The target is a GIY-YIG domain-containing protein from Alphaproteobacteria.

Target sequence: MKREDRKAAVAAYKKREIATGIYAVRCIPTGAVWVGQAPDLSTIQTRLWFTLRLGNNTHRSLQDAWLAHGAEAFTFEIVERLEEEDIEYVRERLLQDRLLHWVKKLQATRI

Starting minibinder: QSMFMEVLADLYAAVEEMGLNEDEAEAVAEVIVRDYGKENGVTDEEELEELTERVLEALEKELQ

Folding the sequences together gives this model.
Amino acid sequence: MKREDRKAAVAAYKKREIATGIYAVRCIPTGAVWVGQAPDLSTIQTRLWFTLRLGNNTHRSLQDAWLAHGAEAFTFEIVERLEEEDIEYVRERLLQDRLLHWVKKLQATRI
Amino acid sequence: QSMFMEVLADLYAAVEEMGLNEDEAEAVAEVIVRDYGKENGVTDEEELEELTERVLEALEKELQ
């Protein structure tokens, strides 16, 4: 009977640890850097690599670089994990501030 | 359009990170679709079911 397995999977999904923060993607051959924010840092690389592999990533410069150099040319890095913040408005403002900081610091393309 | 890819990407990441089998992925997909529907004002049950079916079909093709 698979009902308990399904229920357990849903419960696990809902209880997964979520960390918010800022990440960077680098194309090693060119030195190009992209910086983005993620509400869930634990899944963002998998989501990003998946959309890039499919050719459906919405950030044209990143998608073009991926096509030109291939998946093996790219690295992923978490550059800042934000402290837990219960107030969504404050969290969104903080994320925006930290994103712009890292975009400037790394001379990156914002994604 | 955008919602479809967001749901699909979230589901794919969940399947990979958690090691979900087909039945578990179906159950989690229903949760993800409803969460995105709630955030985007989509409450029509038929629309949500159709999106779920589309996402699961797309996921199956990607996991071959």

Nothing here was measured: every structure and every effect on binding came from a computational prediction.

## Variant 1

Glu6→His + Ala13→Ser + Asp23→Glu + Glu30→Asp in the binder was predicted to weaken binding, leaving the starting design as the incumbent, the best so far. In helix 1, His6 gave up the salt bridge to target Arg47, while Ser13 added a hydrogen bond to that arginine's backbone. In helix 2, Glu23 reached target Met1 and Asp30 lost a faint contact with target Arg6. No single substitution could be blamed.

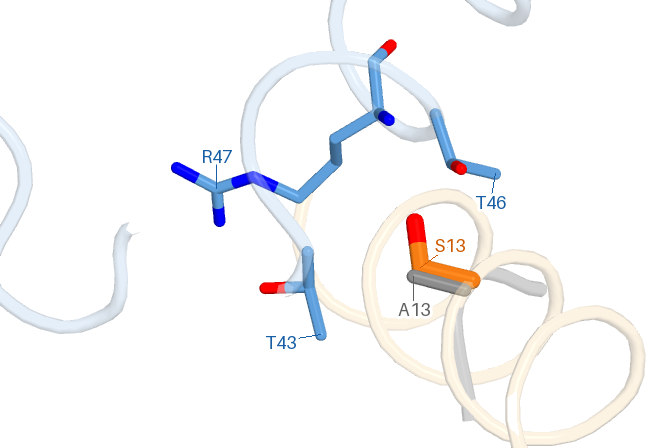
Ala13→Ser beside target Thr43, Thr46 and Arg47, with the old side chain gray, the new one orange and target residues blue. Each close-up shows one of several predicted models, with close polar atoms joined by dashes; some don't hold up in repeat predictions, and the text doesn't count them.

## Variant 2

With Asp23→Tyr + Glu24→Phe, computed binding went down. Both rings reached target Met1, and Phe24 also met target Asp5, but binder Val28 lost target Ala9. Removing two acids near the target's basic Lys2 and Arg6 may have cost more than the new surface returned.

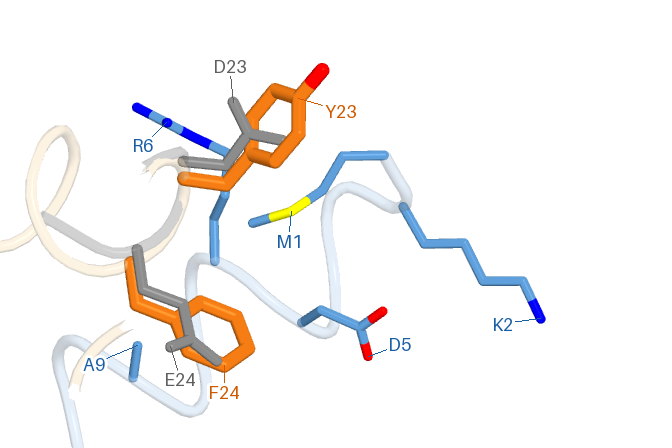
Asp23→Tyr + Glu24→Phe near target Met1, Asp5, Arg6 and Ala9.

## Variant 3

Glu17→Leu + Glu57→Lys was predicted to bind more tightly and became the incumbent. Leu17, in helix 1, still rested against target Thr43 but could not keep the glutamate's hydrogen bond to Thr46. Position 57, in helix 3, stayed clear of the target. Sparing a carboxylate partial burial may have helped, though neither substitution was tested alone.

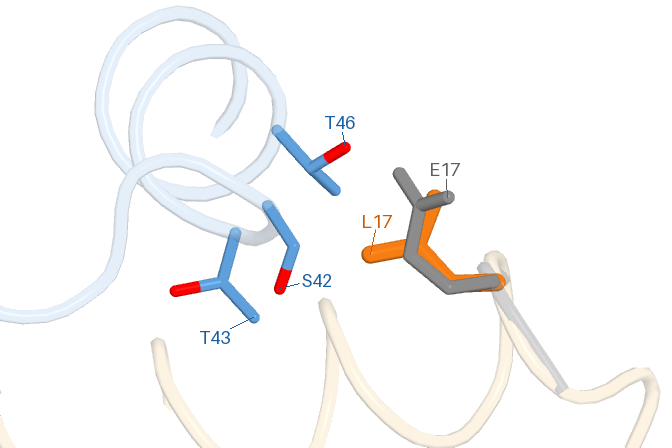
Glu17→Leu beside target Ser42, Thr43 and Thr46.

## Variant 4

Predicted binding was far weaker for Tyr12→Phe + Ala13→Leu + Leu20→Ala + Glu26→Gln, and the binder could not be placed reliably. The substitutions removed the hydroxyl that had bonded to target Arg53, added bulk facing Thr43 and Thr46, shortened a loop residue and neutralized a salt-bridge partner of Arg6. Any of these could have contributed.

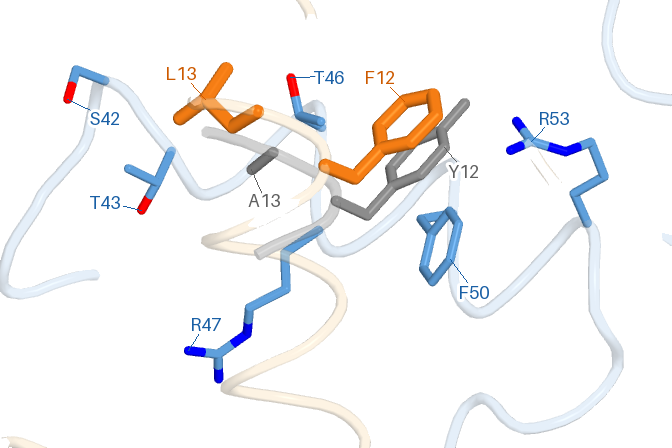
Tyr12→Phe + Ala13→Leu with target Thr43, Thr46, Phe50 and Arg53.

## Variant 5

Glu6→Arg + Asp10→Glu + Leu17→Thr + Ala27→Val was predicted to impair binding severely. Glu10 hydrogen-bonded to target Tyr13, abandoning the aspartate's salt bridge to Arg47, and position 6 made no lasting contact. Thr17 kept target Thr43. Val27 still touched target Arg6, but binder Asp23 and Glu26 lost their bonds to it, even as Glu30 gained one. The branched valine may have crowded that arginine.

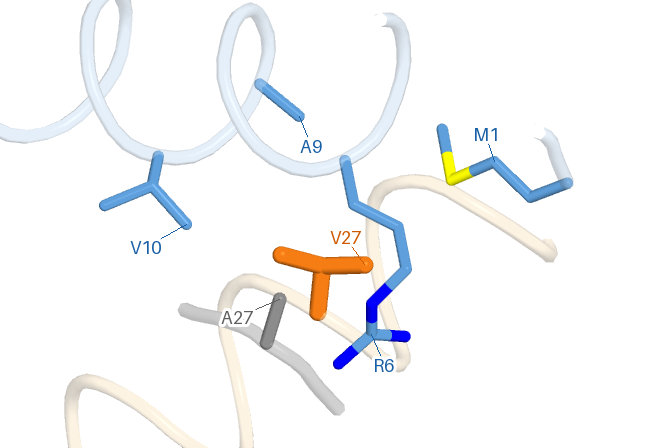
Ala27→Val near target Arg6, Ala9 and Val10.

## Variant 6

Glu6→Trp + Asp23→Trp was predicted to bind more weakly. Trp6 lay against target Arg47, while Trp23 kept target Met1 and the backbone hydrogen bond to Arg6 but no longer nestled against that residue. Again, two acids near basic target residues had been exchanged for rings, a plausible electrostatic cost.

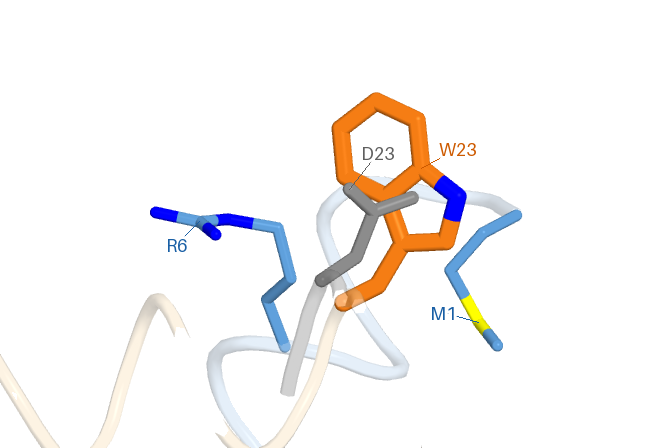
Asp23→Trp beside target Met1 and Arg6.

## Variant 7

Ala9→Ser + Glu24→Gly left computed binding essentially unchanged and was not kept. Ser9 added a hydrogen bond to target Arg47 and contact with Phe50. Gly24 only grazed target Ala9, and binder Asp23 came close to the like-charged target Asp5. Gains and losses may have cancelled.

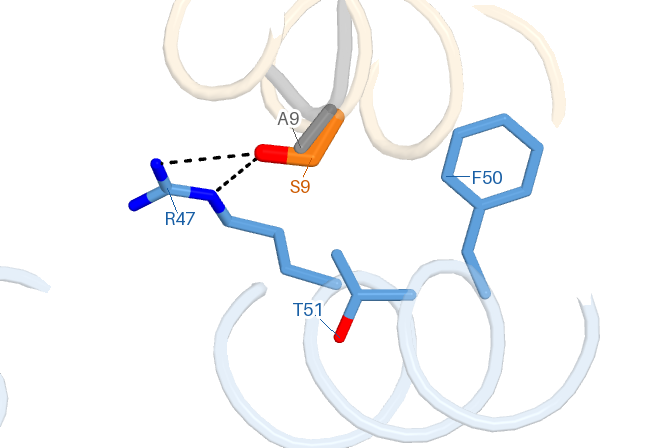
Ala9→Ser among target Arg47, Phe50 and Thr51.

## Variant 8

Computed binding fell sharply with Leu17→Phe + Val28→Glu. Phe17 left target Thr43 for Tyr13 and Arg16, and Glu28 lost the valine's contacts with target Ala9 and Tyr13. Binder Met18 changed partners and Asp23 lost its hydrogen bond to target Arg6. A charge facing this nonpolar patch probably disturbed the fit, though the ring may have shared responsibility.

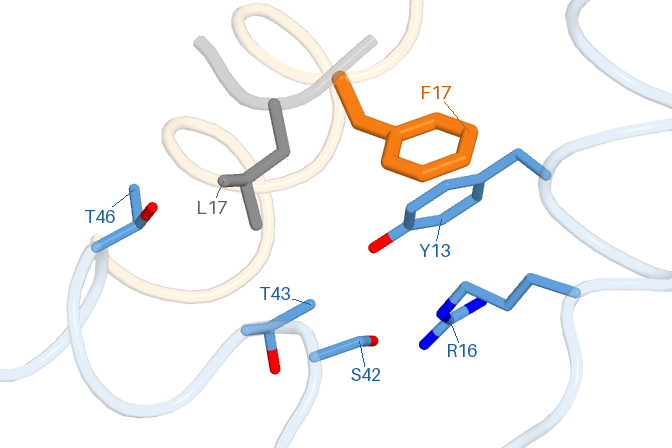
Leu17→Phe with target Tyr13, Arg16 and Thr43.

## Variant 9

Glu6→Gln + Ala9→Ser + Asp10→Arg + Glu50→Ala was predicted to strengthen binding, and all four were carried forward. Ser9 again hydrogen-bonded to target Arg47 and touched Phe50. Gln6 remained marginal, and binder position 50 made no contact. Surprisingly, Arg10 lay against Arg47, replacing a salt bridge with like charges. Arginines can stack, but the contacts did not clearly explain the gain.

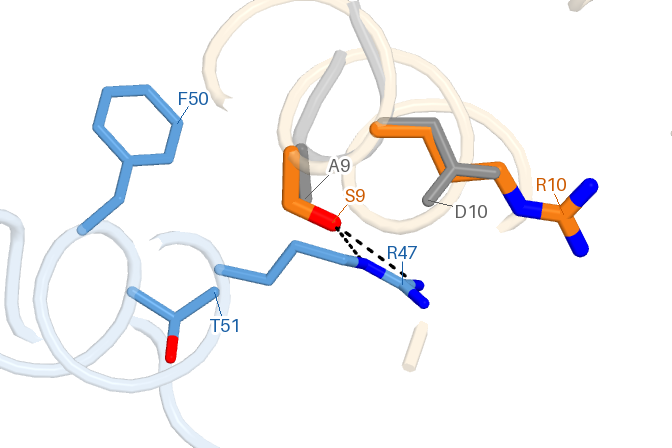
Ala9→Ser + Asp10→Arg near target Arg47, Phe50 and Thr51.

## Variant 10

Gln6→Thr + Leu17→Tyr + Val28→Pro + Asp35→Glu was predicted to bind much more weakly. Tyr17 moved from target Thr43 to Tyr13 and Arg16, as phenylalanine had. Pro28 exchanged target Ala9 and Tyr13 for Val10 and may have distorted helix 2, where binder Asp23 and Glu24 also lost contacts. Positions 6 and 35 stayed peripheral.

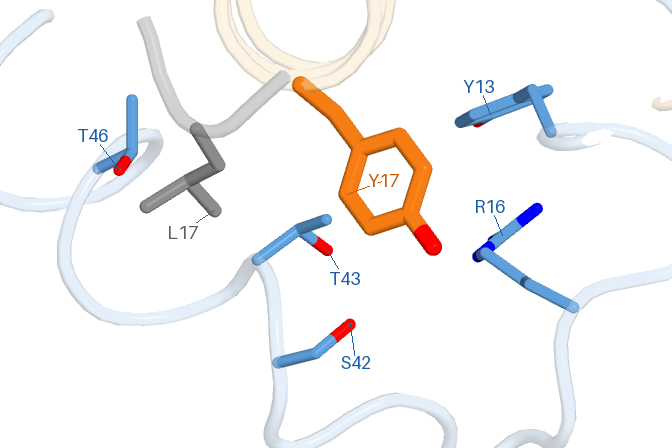
Leu17→Tyr with target Tyr13, Arg16 and Thr43.

## Variant 11

Predicted binding was about the same with Gln6→Trp + Glu62→Ser, so the incumbent stood. Trp6 found no stable partner, and binder Ser9 lost its hydrogen bond to target Arg47. Ser62, in helix 3, kept target Phe50 but not Leu54. These lost contacts apparently mattered little.

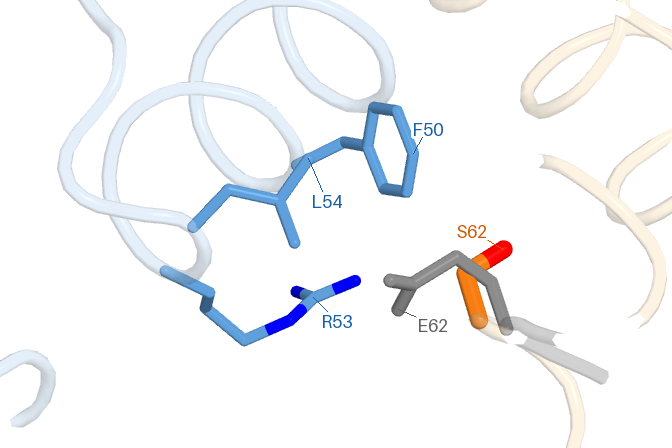
Glu62→Ser near target Phe50, Arg53 and Leu54.

## Variant 12

Tyr12→Trp + Ala13→Trp + Asp23→Lys + Val28→Met was predicted to weaken binding greatly, and no trustworthy complex emerged. Tryptophan was probably too large for the alanine's place against target Thr43 and Thr46. However, the tyrosine bonded to target Arg53 and the valine against Tyr13 were also replaced, and Lys23 put a positive charge where the aspartate had adjoined Arg6.

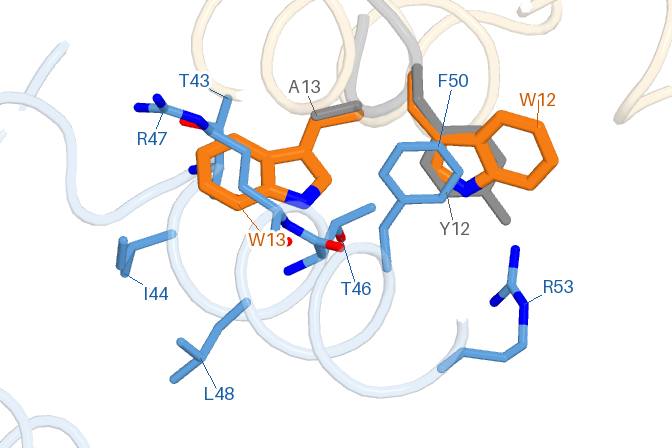
Tyr12→Trp + Ala13→Trp, laid onto the earlier design's pose, with target Thr43, Thr46, Arg47, Phe50 and Arg53.

## Variant 13

Computed binding went down with Tyr12→Met + Ala14→Gly. Met12 retained target Phe50 but lost Thr46 and the hydrogen bond to Arg53, while Gly14 no longer reached target Tyr13. Both substitutions thinned the contact face of helix 1, and glycine may also have loosened the helix.

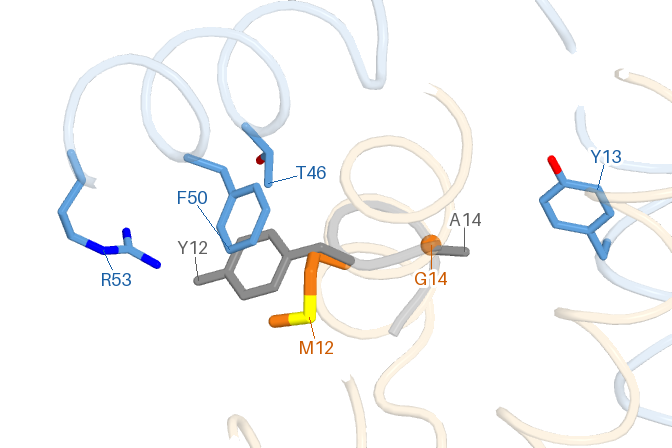
Tyr12→Met + Ala14→Gly with target Tyr13, Thr46, Phe50 and Arg53.

## Variant 14

Val7→Ala + Ala14→Ile was predicted to improve binding and became the incumbent. Position 7 touched the target in neither form. Where Ala14 had met only target Tyr13, isoleucine also reached Arg16 and Thr43, and binder Leu17 eased away from Thr43. Binder Arg10 gained a hydrogen bond to Tyr13. Filling that space was the likeliest benefit, although it was not isolated.

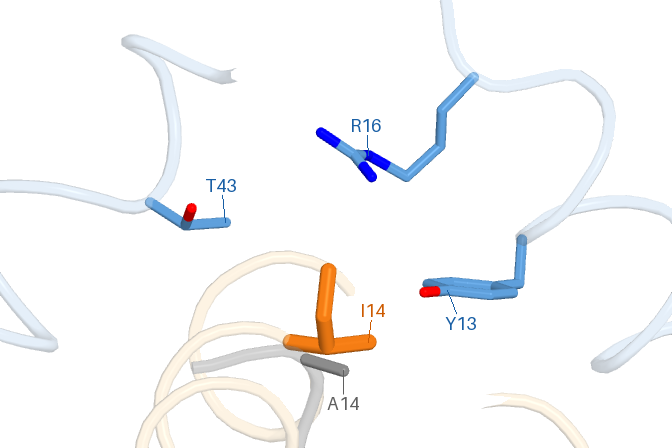
Ala14→Ile among target Tyr13, Arg16 and Thr43.

## Variant 15

For Leu17→Phe + Glu26→Asn, predicted binding was weaker. This time Phe17 settled against target Ser42 and Thr43, while binder Ile14 lost Thr43 and Arg10 lost a salt bridge to target Asp40. Asn26 could not keep the salt bridge to target Arg6. Crowding by the ring and loss of the charge were both plausible causes.

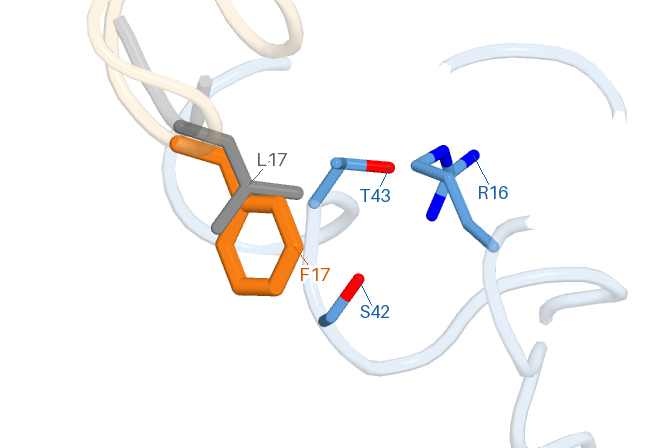
Leu17→Phe beside target Arg16, Ser42 and Thr43.

## Variant 16

Arg10→His + Ala27→Gln made no appreciable difference to computed binding and was not kept. His10 preserved the hydrogen bond to target Tyr13 and contact with Arg47. It shed both the Asp40 salt bridge and the like-charge proximity to Arg16 and Arg47, perhaps an even trade. Gln27 stayed against target Arg6, although binder Asp23 lost its bonds to Lys2 and Arg6, and Tyr12 its bond to Arg53.

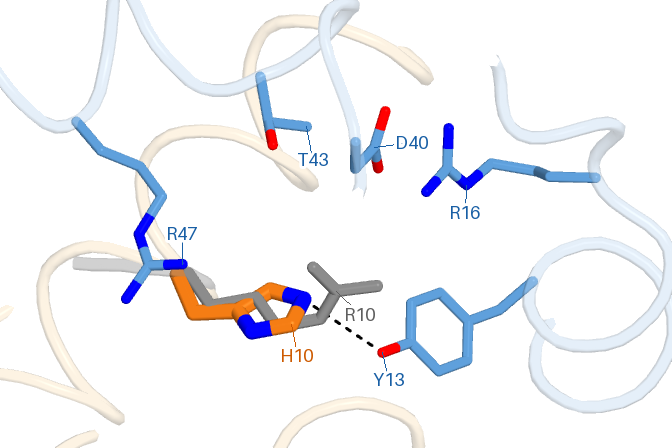
Arg10→His with target Tyr13, Arg16, Asp40 and Arg47.

## The resulting design

Variant 14 was best overall, with a confidently modelled interface and far stronger predicted binding than the start. It carried Glu6→Gln + Val7→Ala + Ala9→Ser + Asp10→Arg + Ala14→Ile + Glu17→Leu + Glu50→Ala + Glu57→Lys.

Final sequence: QSMFMQALSRLYAIVELMGLNEDEAEAVAEVIVRDYGKENGVTDEEELEALTERVLKALEKELQ

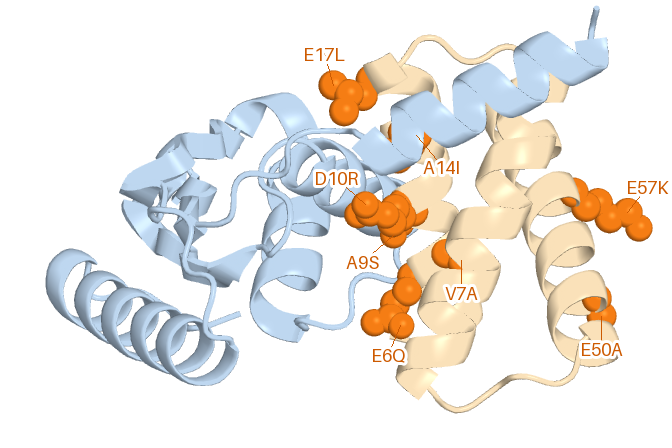
The final complex, with the target pale blue, the binder pale orange and side chains that differ from the start as orange spheres.

## What the target wants

Because substitutions always came in groups, these preferences are inferences. On binder helix 1, the predictions favored small residues at 9 and 13, with serine at 9 able to bond to target Arg47, and Tyr12 spanning target Thr46, Phe50 and Arg53. They favored isoleucine at 14 against target Tyr13, Arg16 and Thr43, with leucine beside it at 17. Position 10 accommodated arginine or histidine, each hydrogen-bonding to target Tyr13.

On helix 2, they favored acids at 23 and 26 around target Arg6, and Val28 on the nonpolar patch of target Ala9, Val10 and Tyr13, which binder Met18, Val31 and Ile32 also helped cover. Binder positions 6 and 62 appeared more forgiving.

The predictions argued against bulk at 13, rings at 17, charge or proline at 28, and replacing Tyr12 or the acids facing target Arg6.